The target is the conjugal transfer protein TraD from Hyphomicrobiales, possibly a single domain of it.

Target sequence: MTAERKQEAREKFLLGGIVVKAGLLRADRAFLLGGLLELAKVVPGSVEHRRLCDAGEQAFKPPSLDNLSPRTDESAKWR

Starting binder: SKVAEKLLEELEEILKENPSDRDLILFAVRFIKEYDVPADDIPEFIEENEDFKKLSPRAKKFLVRLAEALSQMSEKDKEKLVEKLEKKILSN

Co-folded model of the target and the binder:
Amino acid sequence: MTAERKQEAREKFLLGGIVVKAGLLRADRAFLLGGLLELAKVVPGSVEHRRLCDAGEQAFKPPSLDNLSPRTDESAKWR
Amino acid sequence: SKVAEKLLEELEEILKENPSDRDLILFAVRFIKEYDVPADDIPEFIEENEDFKKLSPRAKKFLVRLAEALSQMSEKDKEKLVEKLEKKILSN
């Protein structure tokens, strides 16, 4: 594989990973394209753009255990 | 082929252990076939991607072995193997 083809493949692999992360790998292709066209209308620097970037950053984070309280107890066993 | 049978068995075990990795593995299988990704390039693609780098070592080895196997096959045999892998992924 040439260096140019390898770099192109890397970029496409990365983008495909994002589509999988969003749960859209098996989405209708016309629906996916339509959604991306709507996304492309969001102006860089806008409040909406910032909101979407924040959402994406949260999605890249590993699942957090901080919403699990420390449990001292064996009482969960009876459930 | 024995190689193909071993890959199908390994895929089933991987999906049993990590069912949430199904779509990542499906994408990777399709991508490796479509772009004829050399086995030597697979680790770089995996480790540069935040989601793929979290795959189990077993799943990562599977993808490398898949790329190696495909490189030894005719186009007809590649299509047959990938179709069988897709069916196994999508049926589980």

All structures and effects described here come from a structural model and are plausible but untested predictions.

What does Lys54Arg do to the starting binder, our template, whose Lys54 only grazes target Phe60 and Pro62?

Result: The mutation is computed to be neutral and is not kept. Arg54 rests on target Pro62 but nears the positive Lys21, effects that may cancel.

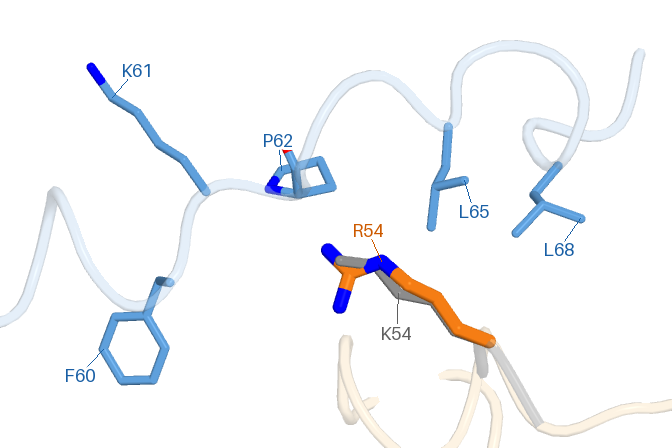
Lys54Arg near target Phe60 and Pro62, with the old side chain gray, the new one orange and target residues blue. Throughout, dashed lines are the polar contacts of just the one model drawn; some don't hold up in repeat predictions, and the text doesn't count them.

Binder Leu24, in helix 2, lies against target Val20. What happens with Leu24Tyr?

Result: This mutant is computed to be favorable and becomes the template. Tyr24 has the same partner, so the contacts do not explain the gain, though a broad ring may cover the valine better.

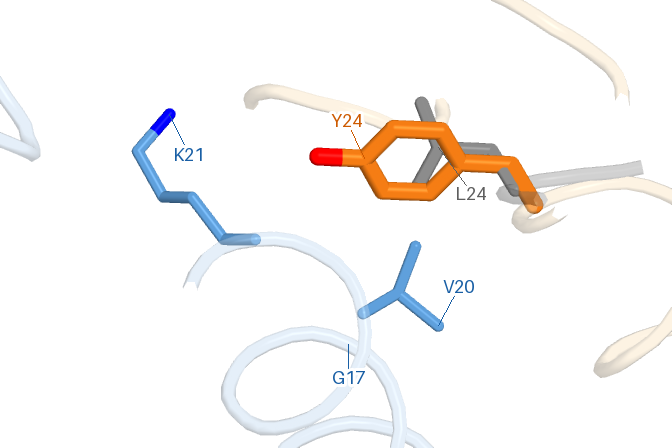
Leu24Tyr beside target Gly17, Val20 and Lys21.

What about Tyr24Val + Phe45Glu + Phe52Gln? Tyr24 covers target Val20; Phe45, in helix 3, meets target Lys6, Ala9, Arg10 and Phe13; and Phe52, in helix 4, meets target Phe13 and Gly17.

Result: The combination is computed to be strongly unfavorable, and the model finds no reliable binding arrangement. Losing three aromatic rings probably strips away too much nonpolar surface.

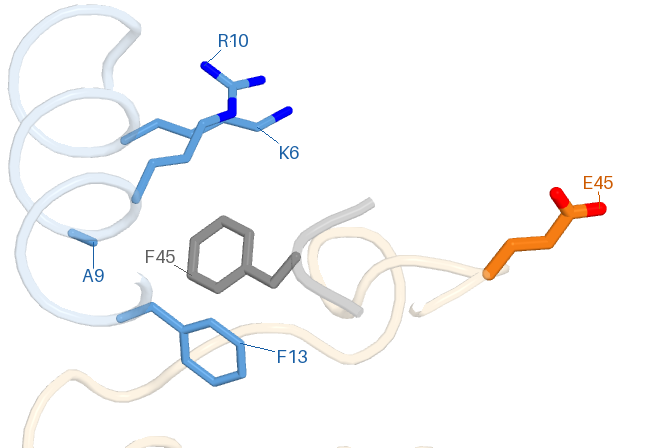
Phe45Glu laid onto the template's pose, near target Lys6, Ala9, Arg10 and Phe13.

How does Leu26Ile + Phe27Leu + Glu44Asp fare? Leu26 touches target Leu25 and Arg26, Phe27 spans target Phe13, Gly16, Val20 and Leu25, and Glu44 forms salt bridges with target Lys6 and Arg10.

Result: The computed effect is strongly unfavorable. Ile26 and Asp44 hardly reach the target, and Leu27 retains only target Gly16. Lost hydrophobic packing is a likely cause, though no mutation is isolated.

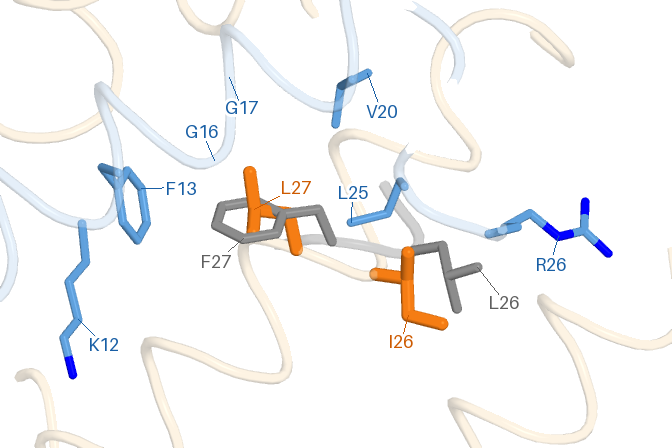
Phe27Leu and Leu26Ile near target Phe13, Gly16, Val20 and Leu25.

Binder Arg22 sits near the like-charged target Arg26, Tyr24 on target Val20, and Glu44 and Phe45 by target Lys6 and Arg10. What follows from Arg22Ala + Tyr24Phe + Glu44Arg + Phe45Tyr?

Result: Together they are computed to be unfavorable. Phe24 keeps its contact, Tyr45 loses target Lys6, and Arg44 faces target Arg10. That repulsion may outweigh any relief from Ala22.

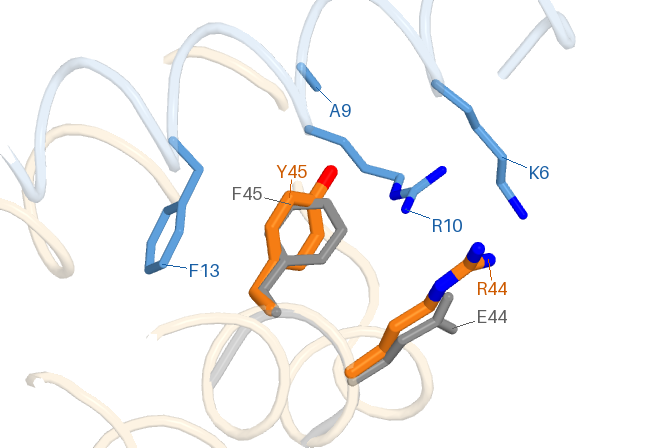
Phe45Tyr and Glu44Arg near target Lys6, Ala9, Arg10 and Phe13.

Does Lys61Arg matter, given that this helix 5 lysine has no lasting contact with the target?

Result: No appreciable change is computed, and the template stays. Arg61 reaches target Lys77, Trp78 and Arg79, but contact with this possibly mobile tail seems to add little.

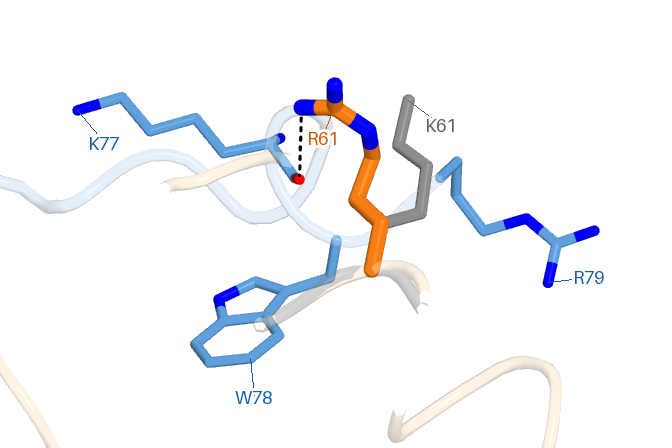
Lys61Arg beside target Lys77, Trp78 and Arg79.

What does Phe45Val do alone, replacing the ring that lies across target Lys6, Ala9, Arg10 and Phe13?

Result: This single mutation is computed to be strongly unfavorable. Val45 touches only target Phe13, and is presumably too short to cover the alanine and the nonpolar stems of the basic side chains.

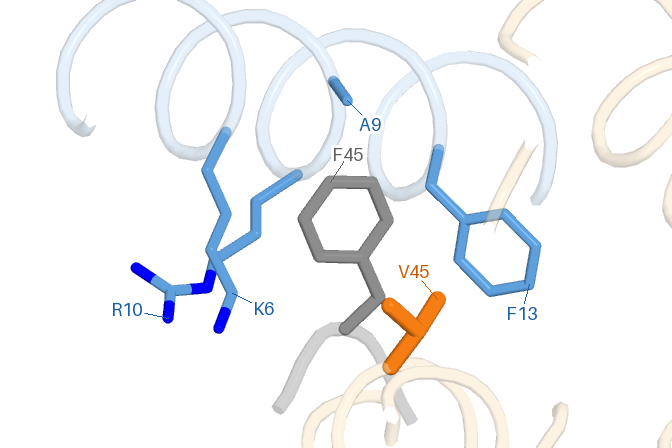
Phe45Val against target Lys6, Ala9, Arg10 and Phe13.

Binder Leu90, in helix 6, leans on target Arg26. How does Leu90Gln compare?

Result: It is computed to be neutral and is set aside. Gln90 scarcely touches the arginine, suggesting that this contact contributes little.

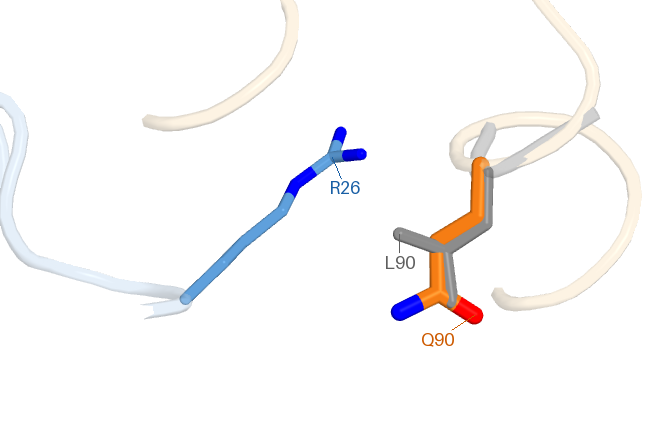
Leu90Gln beside target Arg26.

And Phe52Leu, where the binder's ring sits on target Phe13 and Gly17?

Result: The change is computed to be unfavorable. Leu52 keeps target Phe13 but loses Gly17. Glycine leaves a shallow patch on a helix, which a flat ring probably fills better.

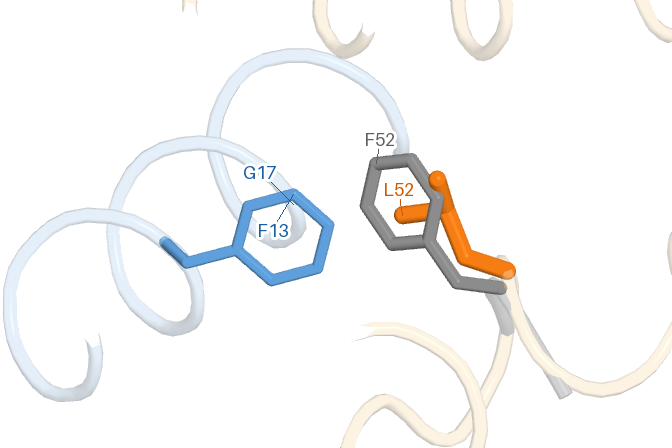
Phe52Leu against target Phe13 and Gly17.

What comes of Phe31Glu + Val37Leu + Glu44Arg + Leu90Tyr? Phe31 contacts target Ala9, Lys12 and Phe13, the loop residue Val37 brushes target Met1, Glu44 pairs with target Lys6 and Arg10, and Leu90 meets target Arg26.

Result: This set is computed to be unfavorable. Leu37 packs against target Met1 and Phe13 and Tyr90 against Arg26, but Glu31 loses target Ala9 and Arg44 nears Lys6. Both the lost ring and the charge reversal could contribute.

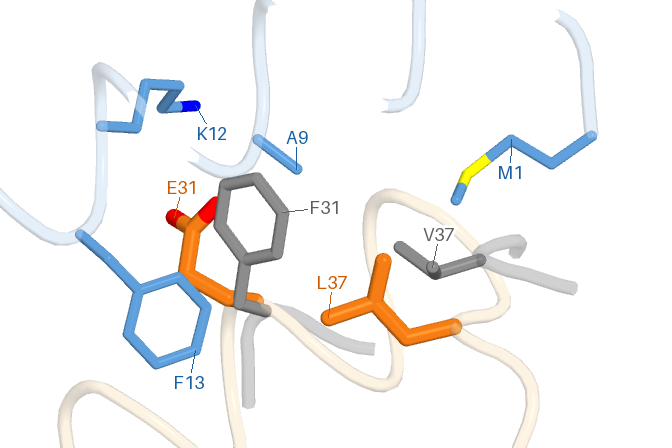
Phe31Glu and Val37Leu near target Met1, Ala9, Lys12 and Phe13.

Where does Leu26Ile + Glu44Lys + Leu90Ala lead? Both leucines touch target Arg26, Leu26 also meets target Leu25, and Glu44 holds its salt bridges.

Result: The computed outcome is unfavorable. Ile26 just skims target Leu25, while Lys44 and Ala90 make no stable contact. The cost may be shared between weaker packing and lost charge pairing.

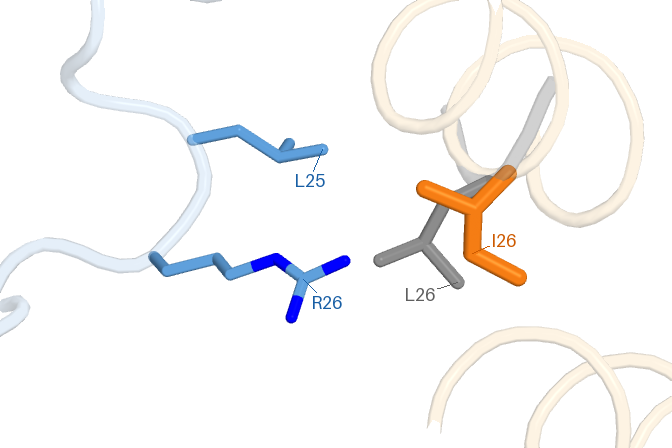
Leu26Ile beside target Leu25 and Arg26.

What does Glu44Arg do by itself to the acid that pairs with target Lys6 and Arg10?

Result: It is computed to be unfavorable. Arg44 lies against target Arg10, and binder Asp41 and Phe45 lose their packing on target Lys6. Replacing attraction with repulsion probably loosens this basic patch.

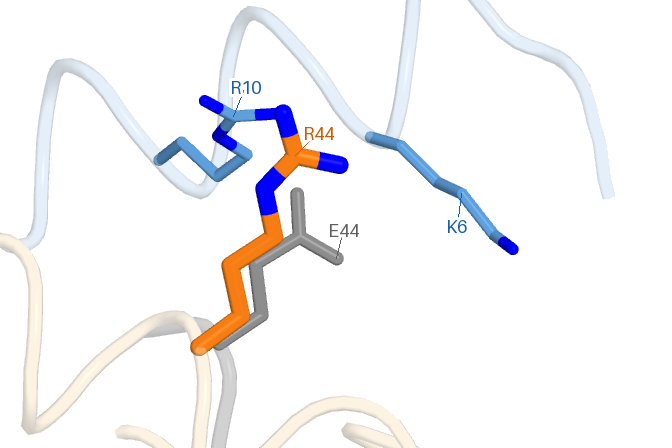
Glu44Arg near target Lys6 and Arg10.

How about Tyr24Met + Leu26Met + Asn49His + Asp51Ala? Tyr24 and Leu26 cover target Val20, Leu25 and Arg26, the loop residue Asn49 grazes target Phe13, Leu14 and Gly17, and Asp51 forms a salt bridge with target Lys21.

Result: The mutant is computed to be strongly unfavorable. The methionines keep those partners and His49 settles on target Phe13 and Leu14, but Ala51 meets only Gly17. The missing salt bridge and tyrosine ring are both suspects.

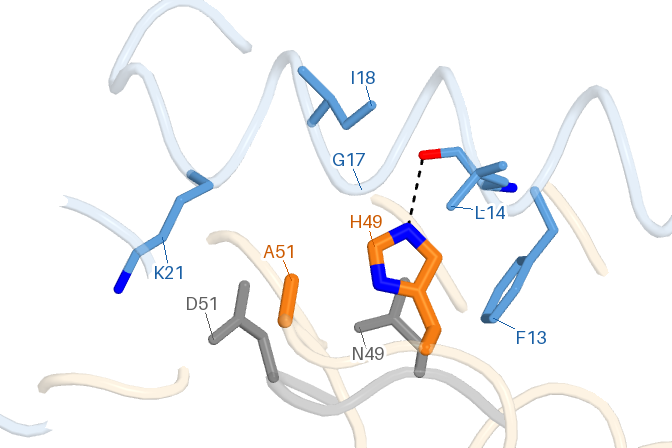
Asn49His and Asp51Ala near target Phe13, Leu14, Gly17 and Lys21.

What is the effect of Tyr24Ile + Glu48Asp + Phe52Tyr + Lys54Gln? Tyr24 touches target Val20, Glu48 pairs with target Arg10, Phe52 lies on target Phe13 and Gly17, and Lys54 brushes target Pro62.

Result: A large unfavorable effect is computed, although Tyr52 hydrogen-bonds to the backbone of target Phe13 and Gly17. Ile24 keeps its partner and Asp48 its salt bridge, but Asp48 and binder Asp51 lose packing, and Gln54 loses contact. New hydrogen bonds evidently do not guarantee a better fit.

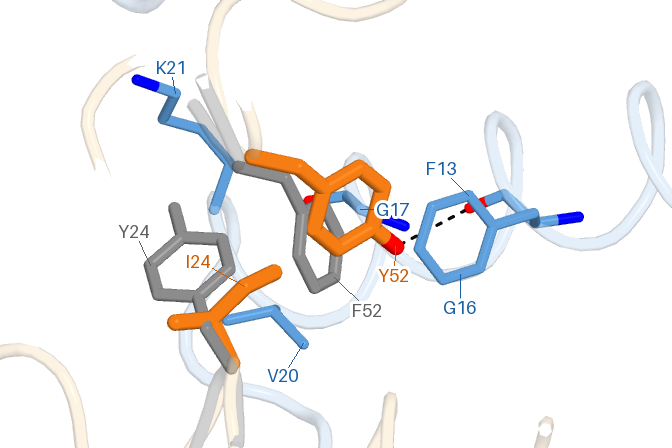
Phe52Tyr and Tyr24Ile near target Phe13, Gly17 and Val20.

What happens with Arg22Lys + Glu44Asp + Lys61Arg? Arg22 is near target Arg26, Glu44 bridges target Lys6 and Arg10, and Lys61 has no steady partner.

Result: The trio is computed to be favorable and becomes the template. Lys22 remains near target Arg26, Asp44 pairs with target Lys6, and Arg61 hydrogen-bonds to the backbone of target Ala76 and Arg79. Binder Pro43 and Ile46 now touch target Trp78, and Glu47 pairs with target Lys77. A better-held tail may help, but Lys61Arg was neutral alone, so credit cannot be assigned.

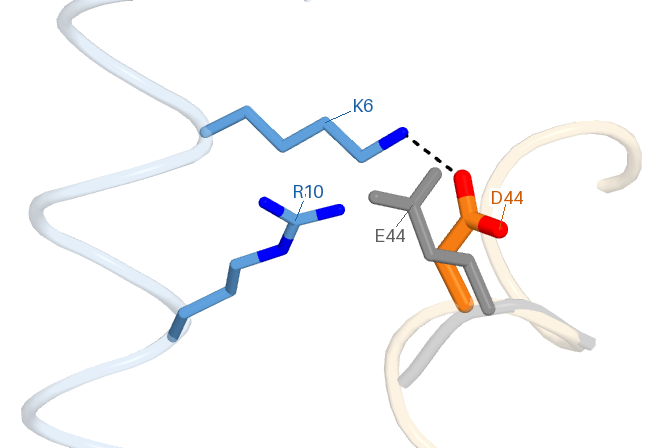
Glu44Asp near target Lys6 and Arg10.

How does Lys2Arg + Tyr35Asn + Lys54Arg + Pro57Asn fare? Lys2 is out of contact, Tyr35 lies on target Ala9 and Lys12 and makes a backbone hydrogen bond with Arg5, Lys54 grazes target Pro62 and Pro63, and Pro57 touches target Lys77.

Result: These mutations are computed to be favorable, and all enter the template. Arg2 stays unengaged, Asn35 adds a hydrogen bond to target Lys12, Arg54 rests on target Pro63, and Asn57 meets target Trp78. Binder Asp41 also bonds to the backbone of target Met1. The new polar contacts may help, but their shares are unknown.

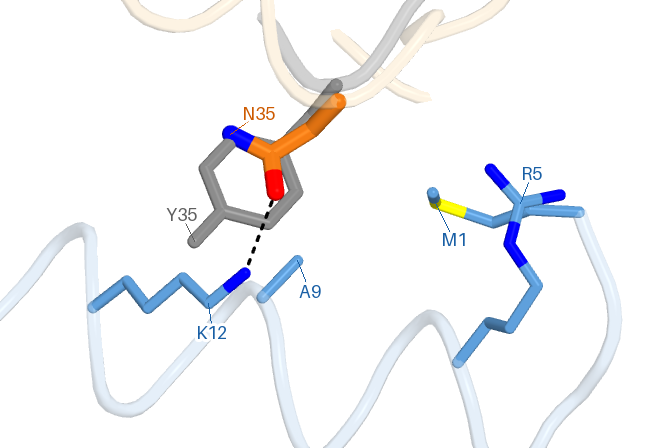
Tyr35Asn near target Met1, Arg5, Ala9 and Lys12.

What about Lys6Glu + Asp36Glu + Pro43Met? The binder's Lys6 has no regular partner, Asp36 skims target Arg5, and Pro43 rests on target Trp78 and Arg79.

Result: The computed effect is neutral, so the template stands. Glu6 is unengaged, Glu36 only grazes target Met1 and Arg5, and Met43 lets go of the tail, as do binder Ile46 and Asn57. Those contacts may be dispensable.

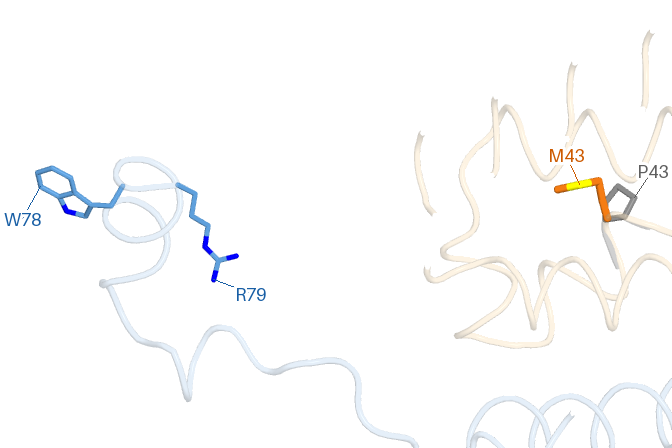
Pro43Met beside target Trp78 and Arg79.

The best design carries Lys2Arg + Arg22Lys + Leu24Tyr + Tyr35Asn + Glu44Asp + Lys54Arg + Pro57Asn + Lys61Arg. It is computed to be far more favorable than the start, with a confidently modelled interface.

Final binder: SRVAEKLLEELEEILKENPSDKDYILFAVRFIKENDVPADDIPDFIEENEDFKRLSNRAKRFLVRLAEALSQMSEKDKEKLVEKLEKKILSN

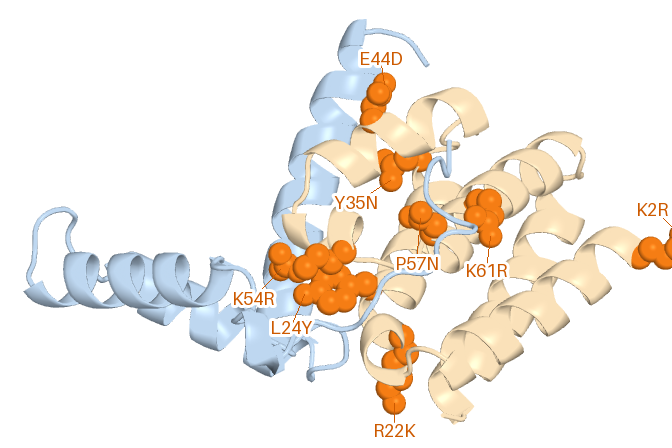
The final complex, with the target pale blue, the binder pale orange and side chains changed from the start as orange spheres.

So what does this target want? The predictions favor aromatic rings along its helical face from Ala9 to Val20: binder Phe45 and Phe52 around target Phe13, and Tyr24 on target Val20, each supported by a single mutation. Binder Phe27, Phe31 and Leu26 extend this surface, though they were changed only in combinations.

Around that core, the predictions favor acids facing the target's basic residues: binder Asp41 and Asp44 at Lys6, Glu48 at Arg10, Asp51 at Lys21 and Asp23 at Arg26. Binder Asn35 offers a polar partner for target Lys12, while position 90 and contacts with the target's tail appear more tolerant. The changes to avoid, by these predictions, are shrinking the core rings and placing a positive charge at binder position 44.